Q: The target is a DUF493 domain-containing protein from Acidobacteriota: MTTCPRPEQTFPQRVPFKIIGRGADMDPAAMAALIQTHLGPQPEADRAHGTAAKGAYTSYTFWVTLPHADAEAPLRAALQGLPGVVMQL

The starting antibody Fv, numbered sequentially along each chain, is: VH: QVQLVQSGAEVKKPGASVKVSCKASGYTFTDSMINWVRQAPGQGLEWMGWIWIDYNFTDYAQKVQGRVTMTADTSTSTAYMDLRSLRSDDTAVYYCARDKLIGQSSFMDVWGQGTTVTVSS VL: DIVMTQTPLSLSVTPGQPASISCKSSQSVLSSKGKNYLYWYLQKPGQPPQLLIYEASNRFSGVPDRFSGSGSGTDFTLKISRVEAEDVGIYYCMQTGEIPETFGQGTKVEIK

Backbone model:
């Protein structure tokens, strides 16, 4: 019996975080600050974020570099607690 | 070429349900939203709701809240609108429309051909 | 709900003459980021709607330059500098600033 290979898990690992919520209530600077608090300074190329918007809703995309597998869940929990955030990918 | 192709006409009785499909081609389906808009005979356009495909996140007009479900199947690039507990005033042409999202701008740039739903006893 | 009111509801135009359609919203559709969430569509007979103008004043790709949009906040105008036979149909304004998204009643444009 052969096991299916799992995706390689190497760190540090660069991943996209997509955060959607009410644009009037969200603050991408607060998101960037949480990322820096949890993960440290991010590479210069990743300091900006992507934005997509439809009416009252906005989606922000941050590329973050995770130092270890355990770093993601605490950051996602902190981000979910920010004003206006509805969901994340 | 970007295209939305909808399912064919439906005749239903009051109390039934209808599920209209909207198959997308020519673009990355998950990069957009699909809106559903209907038009009763001789009347104007009425927005029903949208689905933000990548998030599977929906919002509906209050007038149809509780009777409508909008879904998407990314494996077939197809959006669906399921309208339940049909009444005669649901008789309309139902359109799907792609909402293209570019930065902080959005706009409904491509529309399906429309699906006529007739609700009569 | 934001009510969108179009005037006139019907317009009969001699070919080559200008036409103007007003759209007024019951609340401002201007965002805090300076965008007007206001759109213009044309529905030609027997066809789905087609986009003409997005965000009040931006002409959509492929739309002739005889179409122009203007206005801000609650008062918007669509102008057709020279009406052609292919411009016949029903024109709708639409707002997307608040759920539910809403359309005006439509303005039927026809050739005299």
């Amino acid at each position: 019996m052969t096991t299916c290979p799992r995706p390689e898990q190497t760190f540090p690992q660069r991943v996209p975080f997509k955060i959607i919520g009410r644009g009037a209530d969200m603050d991408p600077a607060a998101m960037a600050a949480l990322i820096q608090t949890h993960l440290g300074p991010q590479p210069e190329a990743d300091r900006a974020h992507g934005t997509a918007a439809k009416g009252a809703y906005t989606s922000y995309t941050f590329w973050v570099t995770l130092p270890h597998a355990d770093a993601e869940a605490p950051l996602r929990a902190a981000l979910q607690g920010l004003p206006g955030v509805v969901m994340q990918l | 070429q970007v295209q939305l192709v909808q399912s064919g006409a439906e005749v239903k009785k009051p109390g039934a349900s209808v599920k209209v499909s909207c198959k997308a081609s020519g673009y990355t389906f998950t990069d957009s939203m699909i809106n559903w808009v209907r038009q009763a005979p001789g009347q104007g356009l009425e927005w029903m709701g949208w689905i933000w495909i990548d998030y599977n996140f929906t919002d509906y007009a209050q007038k149809v809240q509780g009777r409508v479900t909008m879904t998407a199947d990314t494996s077939t690039s197809t959006a669906y609108m399921d309208l339940r507990s049909l009444r005669s005033d649901d008789t309309a042409v139902y359109y799907c429309a792609r909402d293209k999202l570019i930065g902080q701008s959005s706009f409904m740039d491509v529309w399906g051909q429309g699906t006529t739903v007739t609700v009569s006893s | 709900d934001i009510v969108m009111t179009q005037t006139p509801l019907s317009l009969s135009v001699t070919p080559g003459q200008p036409a103007s359609i007003s759209c007024k919203s019951s609340q401002s559709v201007l965002s805090s980021k300076g965008k007007n969430y206001l759109y213009w569509y044309l529905q030609k007979p027997g066809q789905p709607p087609q986009l003409l103008i997005y965000e009040a004043s931006n002409r959509f790709s492929g739309v002739p330059d005889r179409f122009s949009g203007s206005g801000s906040g609650t008062d918007f105008t669509l102008k057709i500098s020279r009406v052609e036979a292919e411009d016949v149909g029903i024109y709708y304004c639409m707002q997307t600033g608040e759920i539910p998204e809403t359309f005006g009643q439509g303005t039927k444009v026809e050739i005299k």

A: All structures and binding outcomes here are computed predictions, not measurements.

Q: Does the variant with light Y37→M and E101→Y bind less well than the starting design?

A: Yes, far less well in the prediction. Light E101 loses the charge that pairs with target K54, whereas light Y37 only grazes target G55 to begin with. The lost salt bridge is the likelier cause, but the variant cannot be placed reliably on the target.

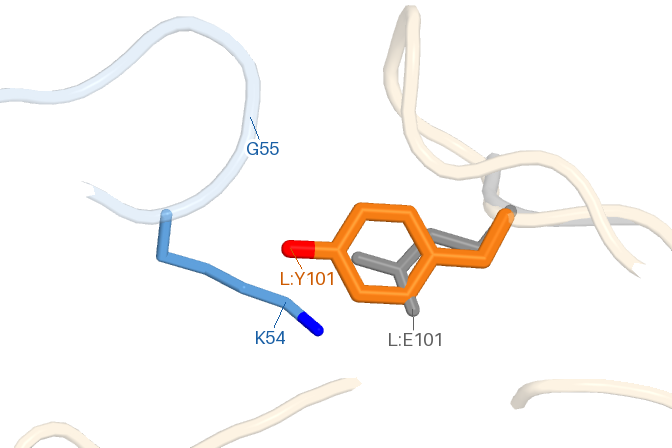
Light E101→Y is overlaid on the earlier pose, with the old side chain gray, the new one orange and target K54 and G55 blue. Throughout, dashed lines are the polar contacts of just the one model drawn; the text counts only contacts that most of the models share.

Q: Is binding better after heavy S106→Q, or not?

A: It's predicted to be worse. The serine sits at the edge of target A53 and K54. A longer polar side chain may fit poorly there, though no dependable pose shows how.

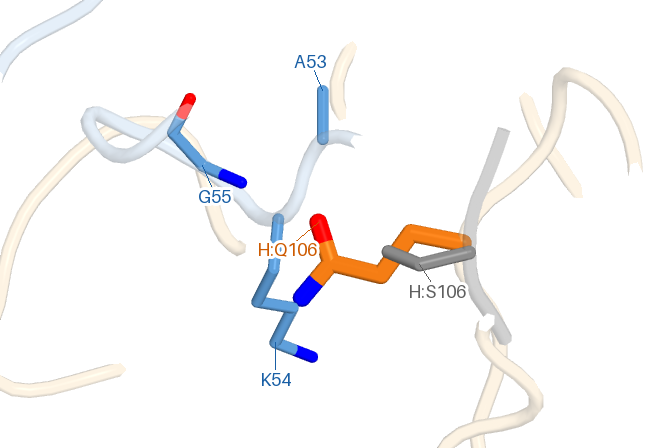
Heavy S106→Q is overlaid on the earlier pose beside target A53, K54 and G55.

Q: Is the variant with heavy Y55→V and light Y37→N worth pursuing?

A: No, predicted binding is far worse. Heavy Y55, in CDR-H2, lies against target K18, I20, S59, M87 and L89 and hydrogen-bonds to that serine. Valine probably cannot span this largely hydrophobic patch, but the pose is uncertain and the light substitution may contribute.

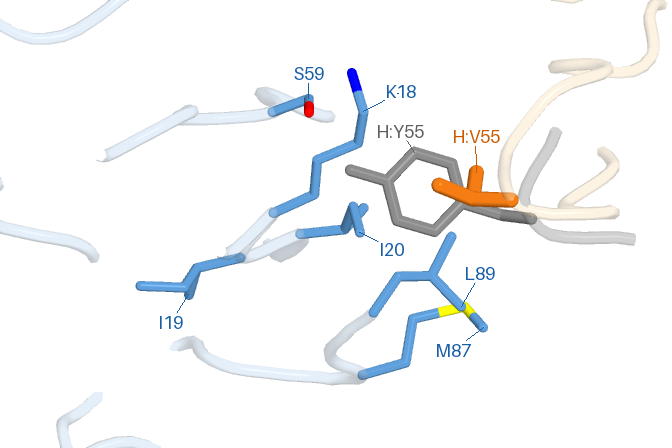
Heavy Y55→V is shown with target K18, I20, S59, M87 and L89.

Q: Does the heavy Q104→D variant bind less well than the start?

A: No, it's predicted to bind better, and becomes the working design. Both residues at this CDR-H3 position only brush target T51 and A53, so the contacts don't explain the gain.

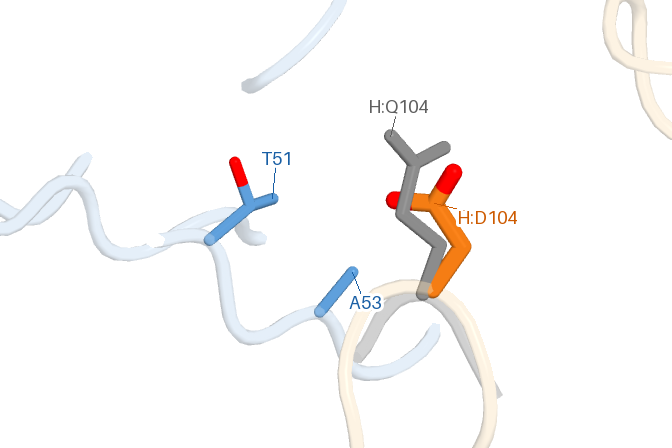
Heavy Q104→D appears beside target T51 and A53.

Q: Is binding better after heavy F57→V and D104→H?

A: No, it's computed to be far worse, with no trustworthy pose. Heavy F57 covers target I20, Y57, V86 and M87, a nonpolar surface that valine would probably leave partly bare. The helpful aspartate goes too, so either loss could matter.

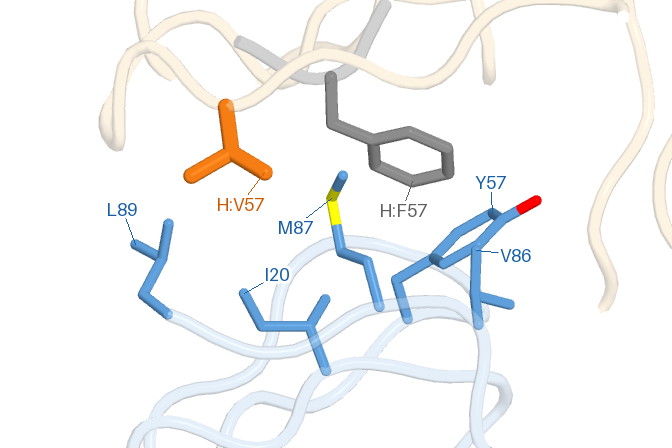
Heavy F57→V is shown among target I20, Y57, V86 and M87.

Q: Is heavy Y55→F with D104→P worth pursuing?

A: No, modelled binding is worse. Phenylalanine keeps the ring's packing and adds target I19, but lacks the hydroxyl that bonds to target S59 and, in the working design, the I19 backbone. Proline just skims target A53 and may constrain CDR-H3. This pair doesn't separate those effects.

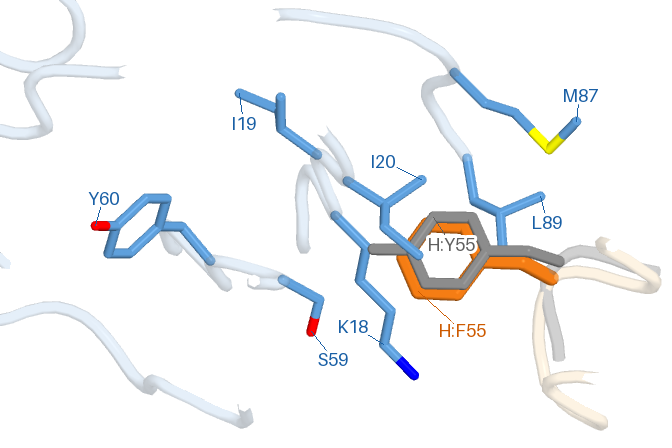
Heavy Y55→F appears with target I19, I20, S59 and their neighbours.

Q: Does the heavy Y55→L variant bind less well than the working design?

A: Yes, less well by prediction. Leucine retains only target I20 and L89 and makes neither hydrogen bond, while heavy W52 and F57 lose their hold on target I20. A ring here seems to support the neighbouring aromatics as well as make its own contacts.

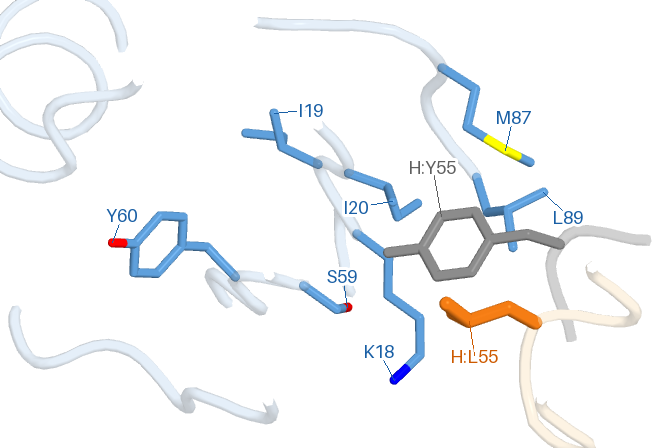
Heavy Y55→L is shown with target K18, I20, S59, M87 and L89.

Q: Is binding better after heavy M33→V and Y55→F, or not?

A: Better, yes, in the prediction, and both join the working design. Valine, in CDR-H1, rests against target K54 as methionine does. Phenylalanine again keeps the packing and adds target I19, and heavy W52 gains target T58. The tyrosine's hydrogen bonds thus look dispensable, which casts suspicion on the earlier proline, though neither substitution here can claim the gain alone.

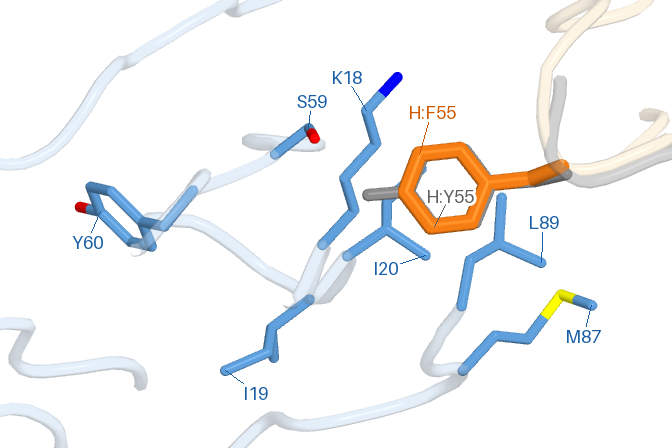
Heavy Y55→F is drawn against target K18, I19, I20, S59, M87 and L89.

Q: Is the light Y37→H variant worth pursuing?

A: Not for binding, which is predicted to stay about the same. Light Y37 now lies against target G55 and hydrogen-bonds to its backbone, while histidine hardly reaches it. That contact apparently adds little, and the tyrosine stays.

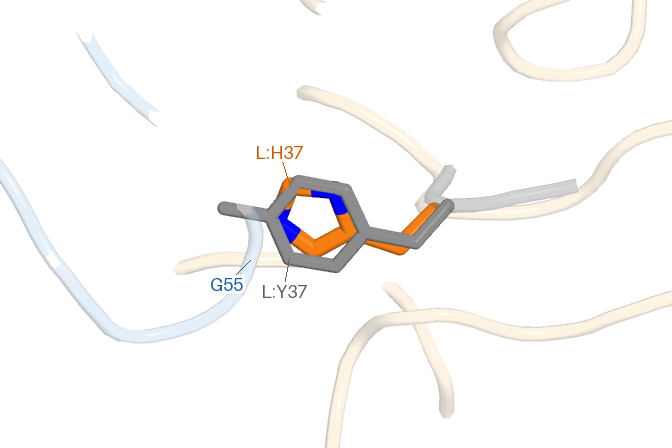
Light Y37→H appears next to target G55.

Q: Does the variant with heavy W52→L and light K33→Q bind less well?

A: Yes, it's expected to bind far less well, and its placement is unresolved. The broad tryptophan ring touches target I20, A52, A53, K54, Y57, T58 and S59, more than leucine could plausibly cover. Light K33 has no lasting contact, so the tryptophan is the likelier loss.

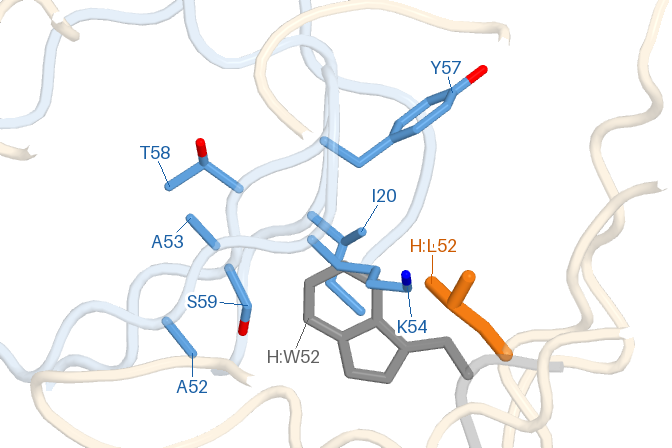
Heavy W52→L is shown with target I20, A52 to K54, and Y57 to S59.

Q: Is binding better after heavy D59→W and S106→L?

A: Yes, predicted binding improves, and both are carried forward. Tryptophan settles against target Y57, which aspartate scarcely reaches. Leucine keeps serine's contact with target K54, adds A52 and makes a backbone-to-backbone hydrogen bond with A53. Heavy N35 gains a hydrogen bond to target K54, heavy F55 reaches target Q88 and heavy D104 meets target T51, while heavy W52 and G103 release target A53. Added nonpolar packing may explain the gain, but the credit can't be divided.

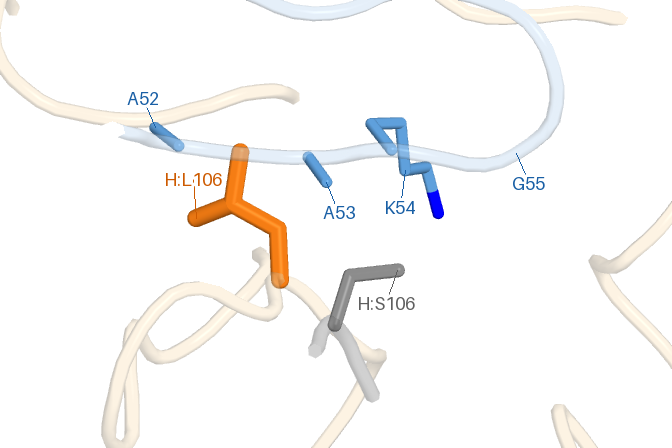
Heavy S106→L appears alongside target A52, A53 and K54.

Q: Is heavy K100→I with L106→S worth pursuing?

A: No, it's modelled to bind worse. Neither residue at heavy 100 holds a target contact. Serine gives up target A52, and the backbone bond to target A53 returns to heavy G103. Heavy N35 loses its bond to target K54, and packing on target Q88 and L89 thins. A shift in CDR-H3 could be responsible, with either substitution contributing.

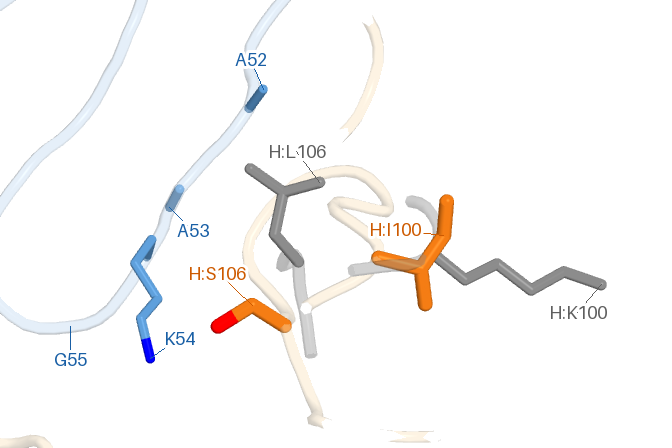
Heavy L106→S and K100→I are shown with target A52 to G55.

Q: Does the variant with heavy F57→Y and L106→F bind less well?

A: Yes, far less well by prediction, and no reliable pose emerges. Tyrosine would bring a hydroxyl to the nonpolar patch around target I20, V86 and M87, and phenylalanine might crowd target A52 and K54. Either could be at fault.

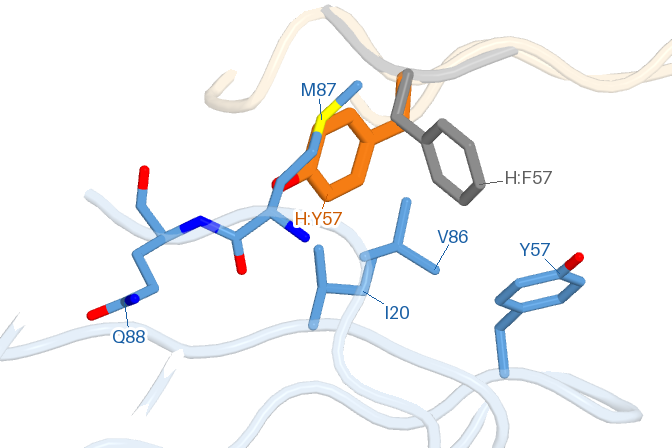
Heavy F57→Y is overlaid on the earlier pose near target I20, Y57, V86 and M87.

Q: Is binding better after heavy D104→S and light I99→V, or not?

A: It's predicted to be far worse. Serine loses the aspartate's contact with target T51 and its backbone bond to A53. In CDR-L3, isoleucine presses on target A56 and Y57, while the shorter valine only grazes Y57. Heavy L106 also lets go of target A52 and A53. Two small trims seem to loosen both loops, despite new contacts from heavy F107 and light T96 to target K54.

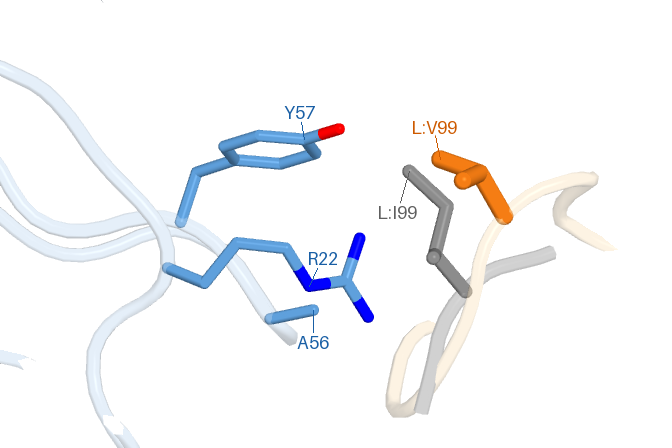
Light I99→V appears with target R22, A56 and Y57.

Q: Is heavy L101→F with L106→S worth pursuing?

A: No, computed binding is far worse. Phenylalanine extends the contact at heavy 101 from target A52 to A53 and K54. Serine loses target A52 but still bonds to the A53 backbone, and packing elsewhere on target T51, Q88 and L89 recedes. The larger ring may gain its contacts by displacing its neighbours, though its effect isn't isolated.

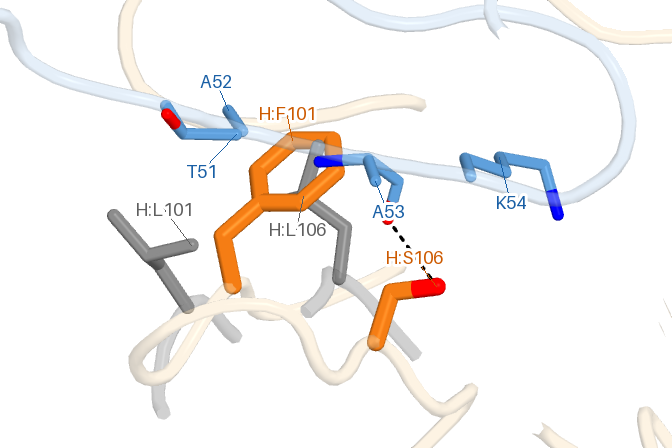
Heavy L106→S and L101→F are drawn with target T51 to K54.

Q: Does the variant with heavy S105→T and L106→S bind less well?

A: No, about as well in the prediction, so the working design stands. Threonine, like serine, only skims target A53. Heavy 106 loses target A52, and heavy 104 and 106 lose their backbone bonds to target A53. However, heavy G103 bonds there instead, and heavy W59 gains a hydrogen bond to target Y57. The loop seems to have an alternative arrangement that doesn't need the leucine.

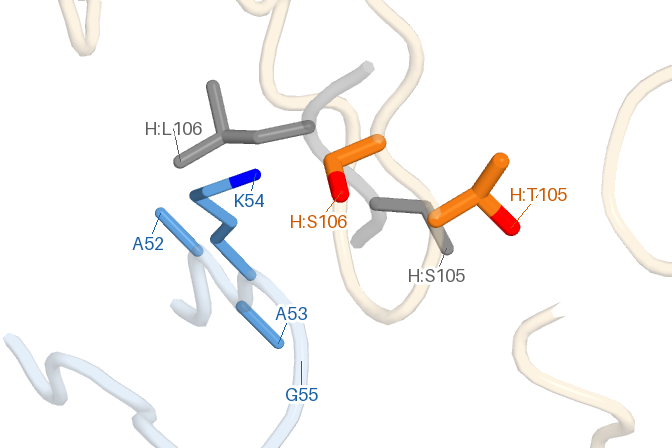
Heavy L106→S and S105→T appear beside target A52 to G55.

Q: Which design comes out best overall?

A: The one carrying heavy M33→V, Y55→F, D59→W, Q104→D and S106→L. It is predicted to bind far better than the start, with a confidently modelled interface. Its sequence is: VH: QVQLVQSGAEVKKPGASVKVSCKASGYTFTDSVINWVRQAPGQGLEWMGWIWIDFNFTWYAQKVQGRVTMTADTSTSTAYMDLRSLRSDDTAVYYCARDKLIGDSLFMDVWGQGTTVTVSS VL: DIVMTQTPLSLSVTPGQPASISCKSSQSVLSSKGKNYLYWYLQKPGQPPQLLIYEASNRFSGVPDRFSGSGSGTDFTLKISRVEAEDVGIYYCMQTGEIPETFGQGTKVEIK

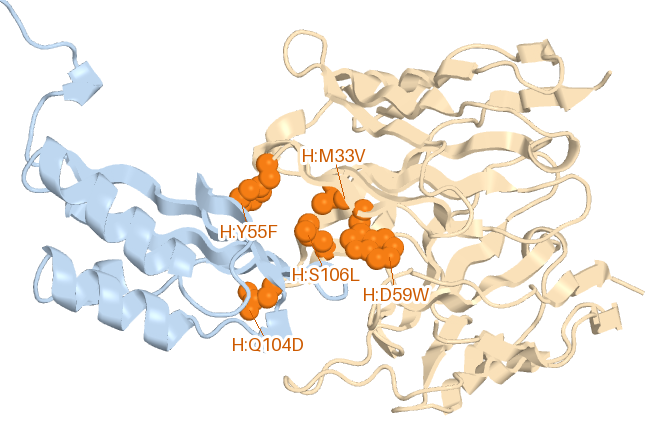
The whole final complex shows the target in pale blue and the binder in pale orange, with side chains that differ from the start as orange spheres.

Q: What does this target want from a binder?

A: The predictions favor an aromatic CDR-H2 over the target's strands. Heavy W52, F55 and F57 gather around target I20, with the phenylalanines extending over V86 to L89, and heavy W50 and W59 meet target Y57. They also favor acids facing the target's lysines: heavy D54 for K18, and heavy D99 and light E101 for K54. That second lysine also gets packing from heavy V33 and a hydrogen bond from heavy N35.

Along target T51 to A53, they favor aspartate at heavy 104 and leucines at heavy 101 and 106, although serine can serve at 106 alongside heavy T105. Light I99 supplies nonpolar packing on target A56 and Y57.

They argue against leucine at heavy 55 and glutamine at heavy 106. Less certainly, since these come from paired substitutions, they argue against shrinking heavy W52, heavy F57 or light I99, adding a hydroxyl at heavy 57, removing the acid at heavy 104 or light 101, and putting bulky rings at heavy 101 or 106.